Changes to an antibody Fv against ZapA

The target was the bacterial cell division protein ZapA: MNDKLNITIKVADLAPLGMSVPFEGEEDIRLAEYYVNRAWDKWMHSKPRDKESKDILGMVAIHFTKLYIQELRKNEKLDARLQEFEKQLDKLLLDIE

The starting antibody Fv, numbered sequentially along each chain, was: VH: DVQLQESGPGLVKPSQSLSLTCTVTGYSIPDNDALNWIRQFPGNKLEWMGYIFLFDLTTYNPSLKSRISITRDTSKNQFFLQLNSVTTEDTATYYCAILDESTDYWGQGTLVTVSA VL: DIVLTQSPTIMSVSPGEKVTLTCSASSSVSSDKLYWYQQKPGSSPKVWIYSASNLASGVPARFSGSGSGTSYSLTISSMEAEDAASYFCLQVQSSPYTFGGGTKLELK

The predicted pose of the binder on its target:
Amino acid sequence: MNDKLNITIKVADLAPLGMSVPFEGEEDIRLAEYYVNRAWDKWMHSKPRDKESKDILGMVAIHFTKLYIQELRKNEKLDARLQEFEKQLDKLLLDIE
Amino acid sequence: DVQLQESGPGLVKPSQSLSLTCTVTGYSIPDNDALNWIRQFPGNKLEWMGYIFLFDLTTYNPSLKSRISITRDTSKNQFFLQLNSVTTEDTATYYCAILDESTDYWGQGTLVTVSA
Amino acid sequence: DIVLTQSPTIMSVSPGEKVTLTCSASSSVSSDKLYWYQQKPGSSPKVWIYSASNLASGVPARFSGSGSGTSYSLTISSMEAEDAASYFCLQVQSSPYTFGGGTKLELK
């Protein structure tokens, strides 16, 4: 337990959530809390009249999950390009021989 | 400061498709604003047709079944209505509107007549 | 679909008289989901009362809204010439959104 913090986060209009996080992970949780609430608050102001807070929060969750998936795919493409570059570099070094 | 303007053909033949454009000026539309299409028949009856919202989530009046499509191009601040297989009963003034919680923005409306 | 009924279709009122317009719903509508619109010829509808009882910006204080459940009303305490218009109720409780048939308010 020595490297953990007990923190409380506030998400949208939900009851406060308690959690235990590593010291080095607290900043990321606070940033997540901030961005989720920023998106939720912004979209609550522009929501269709038949939508409620829970609908908007679900859309916030999809939005950030989509962004995360897009970053994963970008990283996969970068890894593939680095592997191809390494193959070309190895071929060049072998050709010297 | 927000302004909406409907545009498109004012006359459409039965069985064809009705296509309208809503252009929004006065600010850039954030991706999270919902855009509604509403029509007003001769005799003044109003009908909500549907909206498009975040992630191109659409909600349509069931009375229009699969005849309606609402799409958008946020890079041009434009929204589109397509209504397929029109009849003379689709003759109406068509409005685009942003329905905020306590404030509305409506276009001036465009009359579309469906006639042989 | 929730059907909103407004009757009569036309109402003629003398200047200074109290006006009450009614909107009847086929099933219960939460008051925060009931709206009133004013429309004058040649213009698009304007939100007049939101959430059953709150006046939109610029609406004169002589207007008020009330009601709950299946029965809602718009009241003008003293009719003015500029109040002559068509008035529609709207529910956004459920999809599809539905408007009432409207009441045309005329000055006698």
């Amino acid at each position: 337990m020595n490297d953990k913090l007990n923190i409380t986060i506030k998400v949208a209009d939900l009851a406060p959530l308690g959690m235990s996080v590593p010291f080095e992970g607290e900043e990321d949780i606070r940033l997540a809390e901030y961005y989720v609430n920023r998106a939720w608050d912004k979209w609550m102001h522009s929501k269709p009249r038949d939508k409620e807070s829970k609908d908007i929060l679900g859309m916030v969750a999809i939005h950030f999950t989509k962004l995360y998936i897009q970053e994963l795919r970008k990283n996969e493409k970068l890894d593939a390009r680095l592997q191809e570059f390494e193959k070309q570099l190895d071929k060049l070094l072998l050709d010297i021989e | 400061d927000v302004q909406l303007q409907e545009s498109g053909p004012g006359l459409v033949k039965p069985s064809q498709s009705l296509s309208l454009t809503c252009t929004v000026t006065g600010y850039s539309i954030p991706d999270n604003d919902a855009l509604n299409w509403i029509r007003q028949f001769p005799g003044n009856k109003l009908e909500w047709m549907g909206y498009i919202f975040l992630f191109d989530l659409t909600t349509y009046n069931p009375s229009l079944k699969s005849r309606i499509s609402i799409t958008r191009d946020t890079s041009k601040n434009q929204f589109f209505l397509q209504l397929n297989s029109v009849t003379t009963e689709d003759t109406a003034t068509y409005y685009c509107a942003i329905l905020d919680e306590s404030t509305d923005y409506w276009g001036q409306g465009t009359l579309v007549t469906v006639s042989a | 679909d929730i059907v909103l009924t407004q009757s009569p279709t036309i109402m003629s009122v003398s200047p200074g008289e109290k006006v009450t317009l009614t909107c009847s719903a086929s099933s219960s509508v939460s008051s925060d989901k009931l709206y009133w619109y004013q429309q004058k010829p040649g213009s698009s509808p304007k939100v007049w009362i939101y959430s059953a009882s709150n006046l939109a910006s610029g609406v004169p204080a002589r207007f008020s809204g009330s009601g709950s459940g299946t029965s809602y009303s718009l009241t003008i305490s003293s009719m003015e010439a500029e109040d002559a218009a068509s008035y529609f109720c709207l529910q956004v409780q459920s999809s599809p959104y539905t408007f009432g048939g409207g009441t045309k308010l005329e000055l006698k």

Every structure and effect described here came from computational prediction, not measurement.

We began with Y to D at heavy-chain position 51. Swapped into the starting design, the change was predicted to impair binding. The tyrosine had rested against target P48 and D50 and hydrogen-bonded to D50. The mutant could not be placed reliably, but aspartate plausibly sacrificed that packing and repelled D50. The start remained our working design.

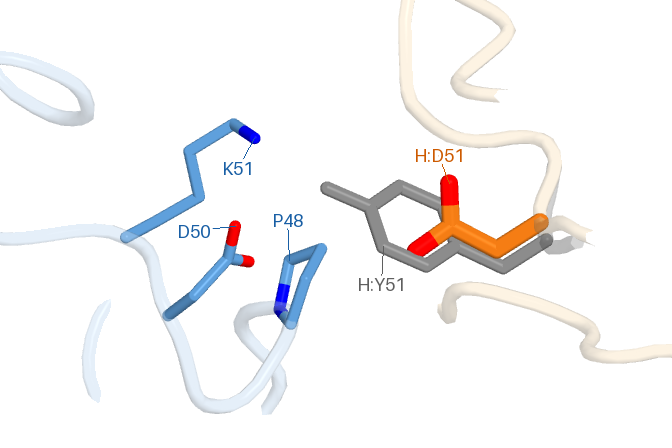
Y to D at heavy-chain position 51, old side chain gray and new orange, with target P48, D50 and K51 in blue. Each close-up shows one of several predicted models, with close polar atoms joined by dashes; the text follows the consensus of the predictions, so the two can differ.

The next mutant combined heavy-chain N to E at position 32, Y to D at 51 and F to L at 55 with light-chain Y to W at 35. The predicted consequence for complex formation was a loss. The original residues had touched target W43, P48, R49, D50, M59 and H63. No dependable structure emerged, though the change at 51 might alone have sufficed.

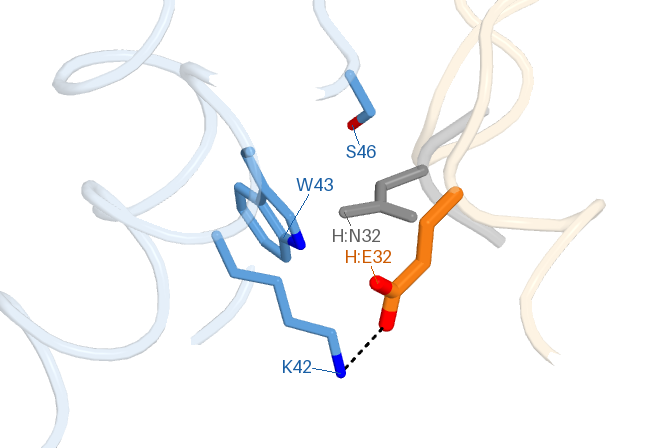
N to E at heavy-chain position 32, near target K42, W43 and S46.

Then came heavy-chain D to K at position 104, with light-chain Y to D at 35, S to K at 95 and Y to F at 97. Predicted affinity stayed about level, and we kept the working design. Target R49 lost its salt bridge to heavy-chain 104 but gained one to light-chain D35, perhaps in compensation. Light-chain F97 still touched target D50 without the tyrosine's hydrogen bonds, while light-chain K95 approached the like-charged target K51.

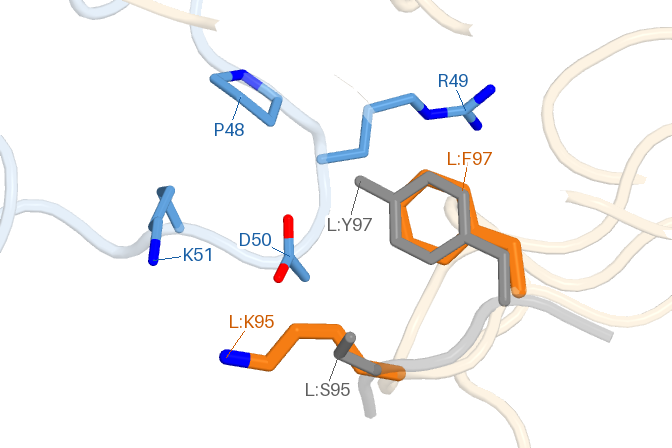
Light-chain Y to F at position 97 and S to K at 95, near target R49, D50 and K51.

We next tried heavy-chain Y to E at position 51, F to M at 55 and D to Y at 104, with light-chain V to E at 92. Together they weakened modelled binding. The new contacts were uncertain, but two packing rings and the acid that had paired with target R49 were gone.

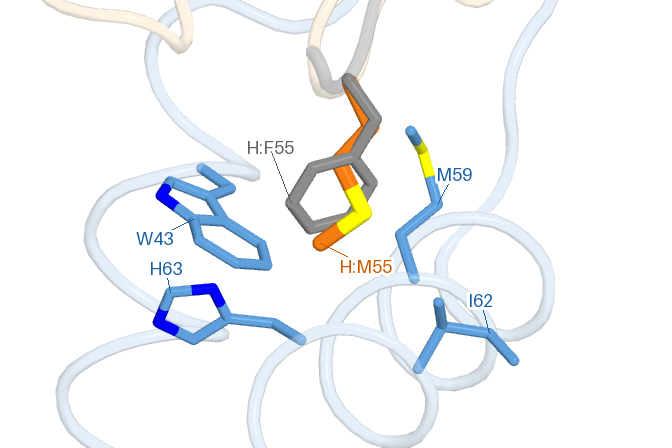
F to M at heavy-chain position 55, near target W43, M59 and H63.

Another mutant carried F to L at both heavy-chain positions 53 and 55. For complex formation, this meant a predicted loss. F53 had lain against target K47, P48, I56 and M59, and F55 against target W43, M59 and H63. Leucines may have been too small to cover that surface, although no reliable structure confirmed this.

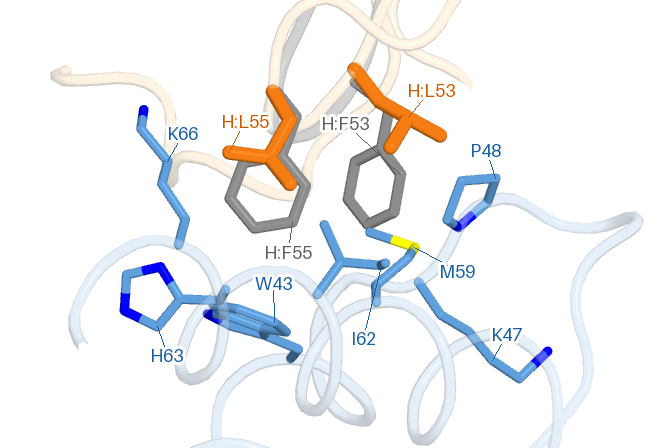
F to L at heavy-chain positions 53 and 55, near target W43, P48, M59 and H63.

Heavy-chain A to T at position 34, Y to V at 51 and L to N at 99 came with light-chain Y to A at 97. Computed affinity sank below the working design's. All four original residues had touched the target's P48 to D50 loop. The new arrangement was unclear, but losing two tyrosines probably left that loop less supported.

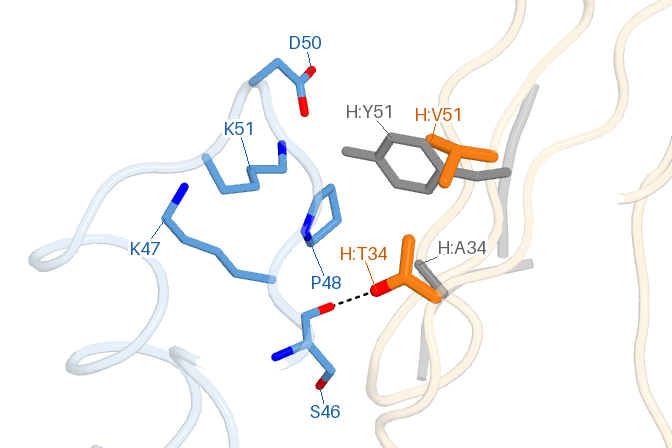
Heavy-chain A to T at position 34 and Y to V at 51, near target S46, P48 and D50.

Next were heavy-chain F to T at position 53 and F to M at 55, with light-chain L to Q at 90 and Y to R at 97. In the working design, these were predicted to impair binding. Light-chain L90 had only grazed target R49, whereas Y97 had hydrogen-bonded to target R49 and D50. Without a trustworthy structure, the three missing rings remained only suspects.

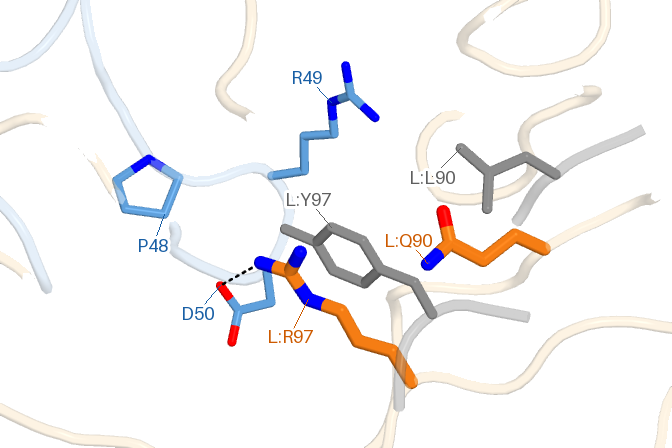
Light-chain Y to R at position 97 and L to Q at 90, near target P48, R49 and D50.

We then paired heavy-chain D to T at position 100 with light-chain S to T at 95. The predicted consequence was a gain in complex formation. Position 100 kept its backbone hydrogen bond to target R49. At 95, threonine packed against target D50, which serine had merely brushed, so its extra methyl group may have contributed. Both changes entered the working design.

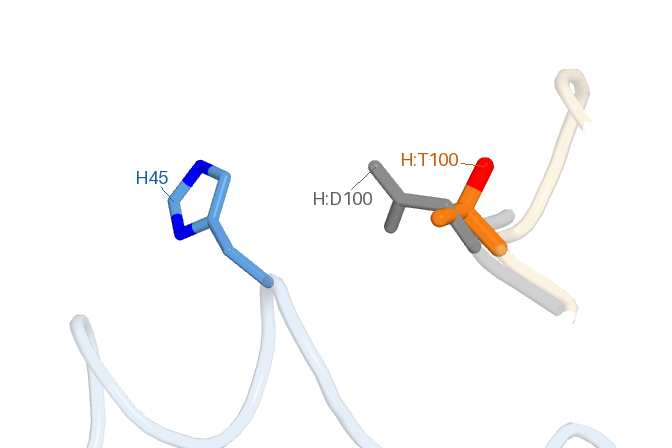
D to T at heavy-chain position 100, near target H45.

Onto that went heavy-chain L to Y at position 54, with light-chain Y to Q at 35, T to I at 95 and Y to F at 97. Predicted affinity fell. The leucine had contacted target W43 and M59, and the light-chain trio target R49 and D50. The modelled complex was too uncertain to reveal a cause.

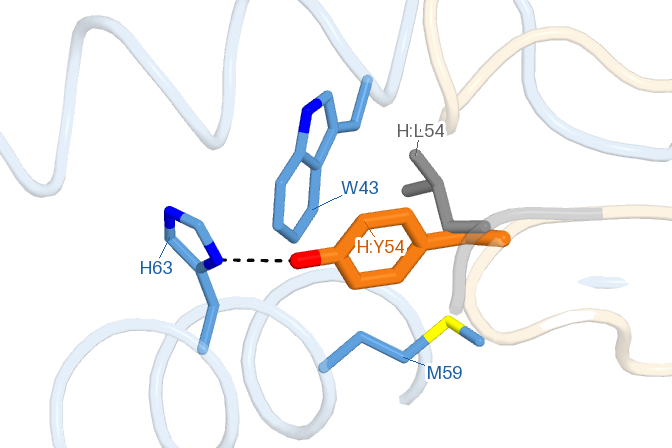
L to Y at heavy-chain position 54, near target W43, M59 and H63.

Another mutant joined heavy-chain N to L at position 32 and F to L at 53 with light-chain T to D at 95 and Y to N at 97. These changes reduced modelled binding. Heavy-chain N32 had touched target W43, and no new contacts could be trusted. Removing two rings, or putting an acid beside target D50, could have been responsible.

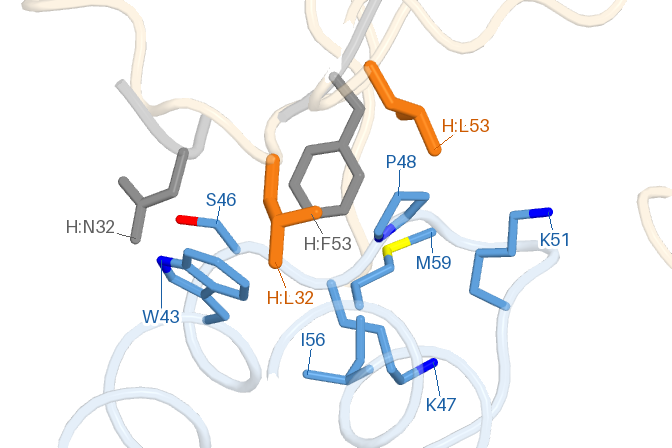
Heavy-chain F to L at position 53 and N to L at 32, near target W43, P48 and I56.

We also tried heavy-chain Y to L at position 51, F to T at 53 and L to P at 99, with light-chain Y to N at 97. The predicted result for complex formation was a large loss. All four original side chains had lined the target's K47 to D50 loop. No credible placement emerged, perhaps because three rings vanished while proline constrained the binder's backbone.

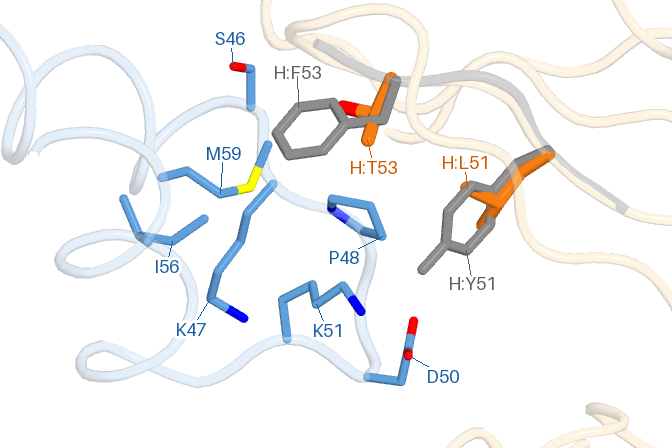
Heavy-chain F to T at position 53 and Y to L at 51, laid onto the earlier design's pose, near target P48, D50 and I56.

Then came heavy-chain F to L at position 55 and L to Y at 57, with light-chain V to K at 92 and Y to V at 97. Expected affinity sank far below the working design's. Both heavy-chain residues had touched target M59, and light-chain V92 had touched target R49. The geometry was unresolved, but disturbed packing and a lysine beside that arginine were plausible causes.

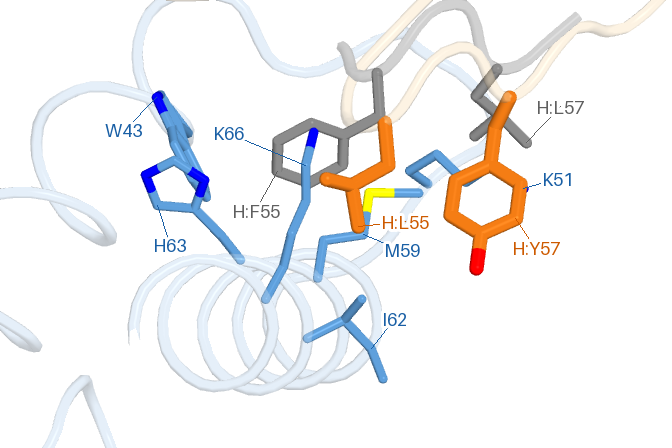
Heavy-chain F to L at position 55 and L to Y at 57, near target W43, M59 and H63.

The following mutant had heavy-chain N to G at position 32, Y to D at 51 and L to E at 54, with light-chain Y to F at 35. Swapped in, these were predicted to weaken binding. Heavy-chain G32 lost contact with target W43, and heavy-chain D51 sat near target D50, supporting the repulsion suspected earlier. The other two kept their contacts, although heavy-chain E54 now held a charge against the target's hydrophobic W43 and M59.

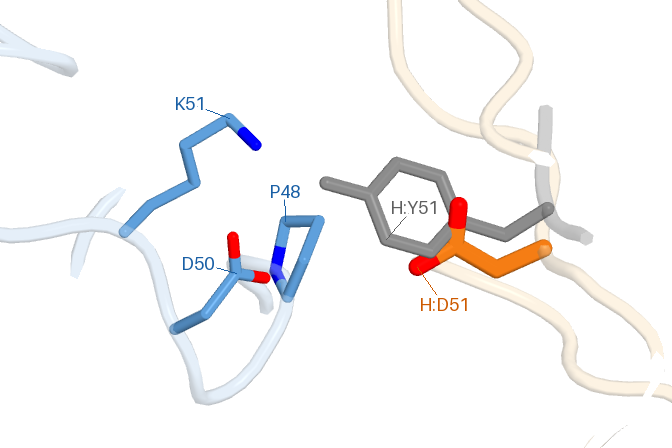
Y to D at heavy-chain position 51, near target P48, D50 and K51.

We tried S to D at heavy-chain position 102 alone. It brought a predicted gain in complex formation. Serine had made no steady contact, whereas aspartate touched and hydrogen-bonded to target H45. Heavy-chain A34 and T100 also gained hydrogen bonds to the target backbone at S46 and H45, respectively, suggesting a closer fit around the end of that helix. We carried the change forward.

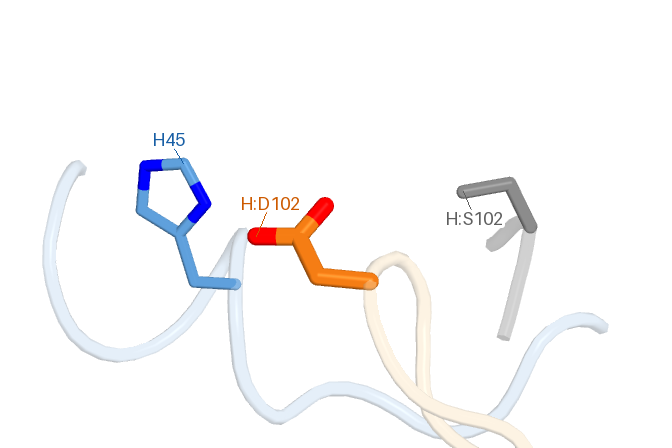
S to D at heavy-chain position 102, near target H45, with the old binder laid onto the new pose.

Next came heavy-chain F to W at position 53 and T to I at 103. Predicted affinity stayed about level, so the pair was set aside. Tryptophan traded contacts with target K47 and M59 for K51. Position 103 still hydrogen-bonded to target R49 through its backbone, which may explain why a different side chain was tolerated.

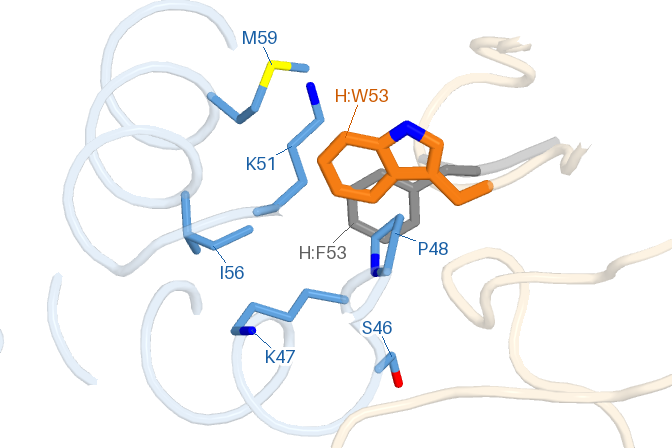
F to W at heavy-chain position 53, near target K47, P48, K51, I56 and M59.

Another mutant combined heavy-chain N to D at position 32, A to T at 34, F to W at 53 and E to P at 101. Together they boosted predicted binding. D32 added a salt bridge to target K42 and a hydrogen bond to target W43, while T34's hydroxyl reached the target backbone at S46 and K47. W53 exchanged target M59 for K51. P101 still touched target K47 but gave up glutamate's salt bridge and backbone hydrogen bond to it. The new polar contacts may have outweighed the losses, though no change could be credited alone. All four joined the working design.

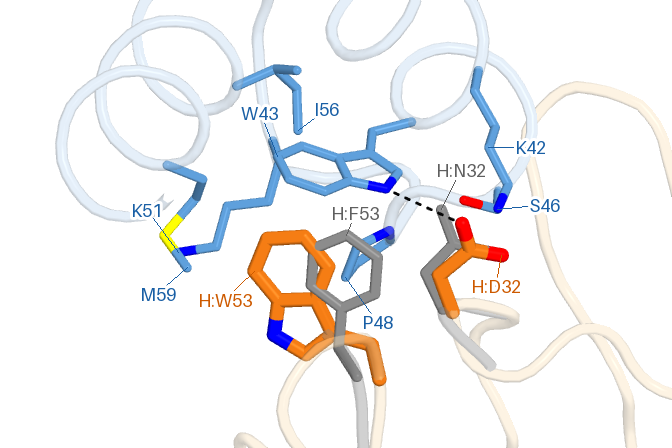
Heavy-chain F to W at position 53 and N to D at 32, near target K42, W43, P48 and K51.

We then made Y to W at light-chain position 97. It made no appreciable difference to predicted complex formation. Tryptophan kept a hydrogen bond to target D50 and spread onto target P48 and R49, perhaps offsetting its lost bonds to the target backbone. We retained tyrosine.

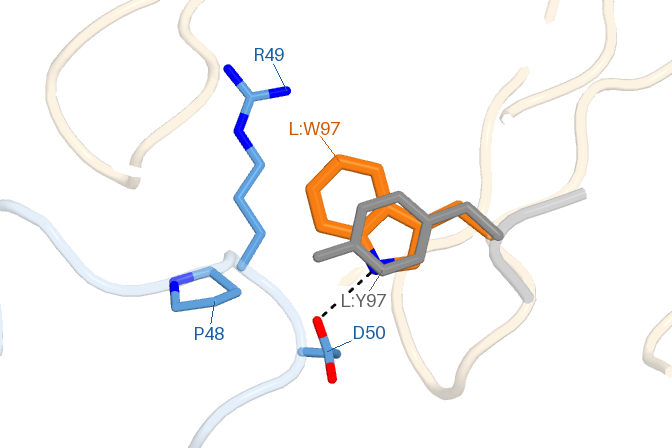
Y to W at light-chain position 97, near target P48, R49 and D50.

The best design therefore carried heavy-chain D32, T34, W53, T100, P101 and D102, with light-chain T95. It was predicted to bind far better than the start, with moderate confidence in the modelled interface. Its sequence was: VH: DVQLQESGPGLVKPSQSLSLTCTVTGYSIPDDDTLNWIRQFPGNKLEWMGYIWLFDLTTYNPSLKSRISITRDTSKNQFFLQLNSVTTEDTATYYCAILTPDTDYWGQGTLVTVSA VL: DIVLTQSPTIMSVSPGEKVTLTCSASSSVSSDKLYWYQQKPGSSPKVWIYSASNLASGVPARFSGSGSGTSYSLTISSMEAEDAASYFCLQVQSTPYTFGGGTKLELK

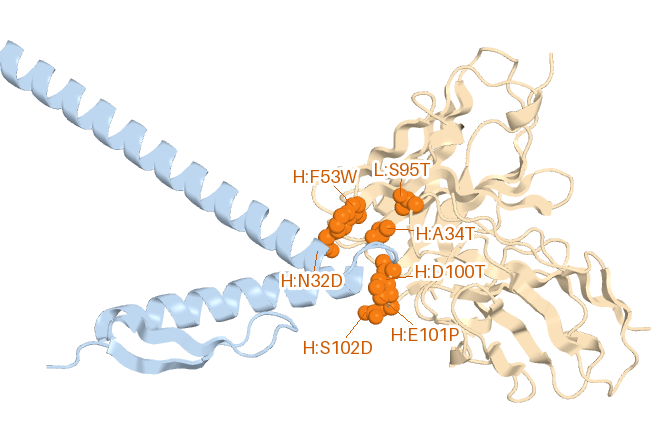
The final complex, target pale blue and binder pale orange, with side chains that differ from the start as orange spheres.

So what did ZapA want from a binder? The predictions favored aromatic rings along its K47 to D50 loop: tyrosine at heavy-chain 51, phenylalanine or tryptophan at heavy-chain 53, and tyrosine or tryptophan at light-chain 97. They favored keeping hydrophobic heavy-chain L54 and F55 over target W43 and M59, and an acidic partner, such as heavy-chain D104, for target R49. Gains accompanied small polar side chains facing target K42 to K47, most clearly heavy-chain D102 and, within combinations, heavy-chain D32, T34 and T100. The predictions argued against an acid at heavy-chain 51 and, on evidence mostly from combined changes, against trading the central rings for nonaromatic side chains.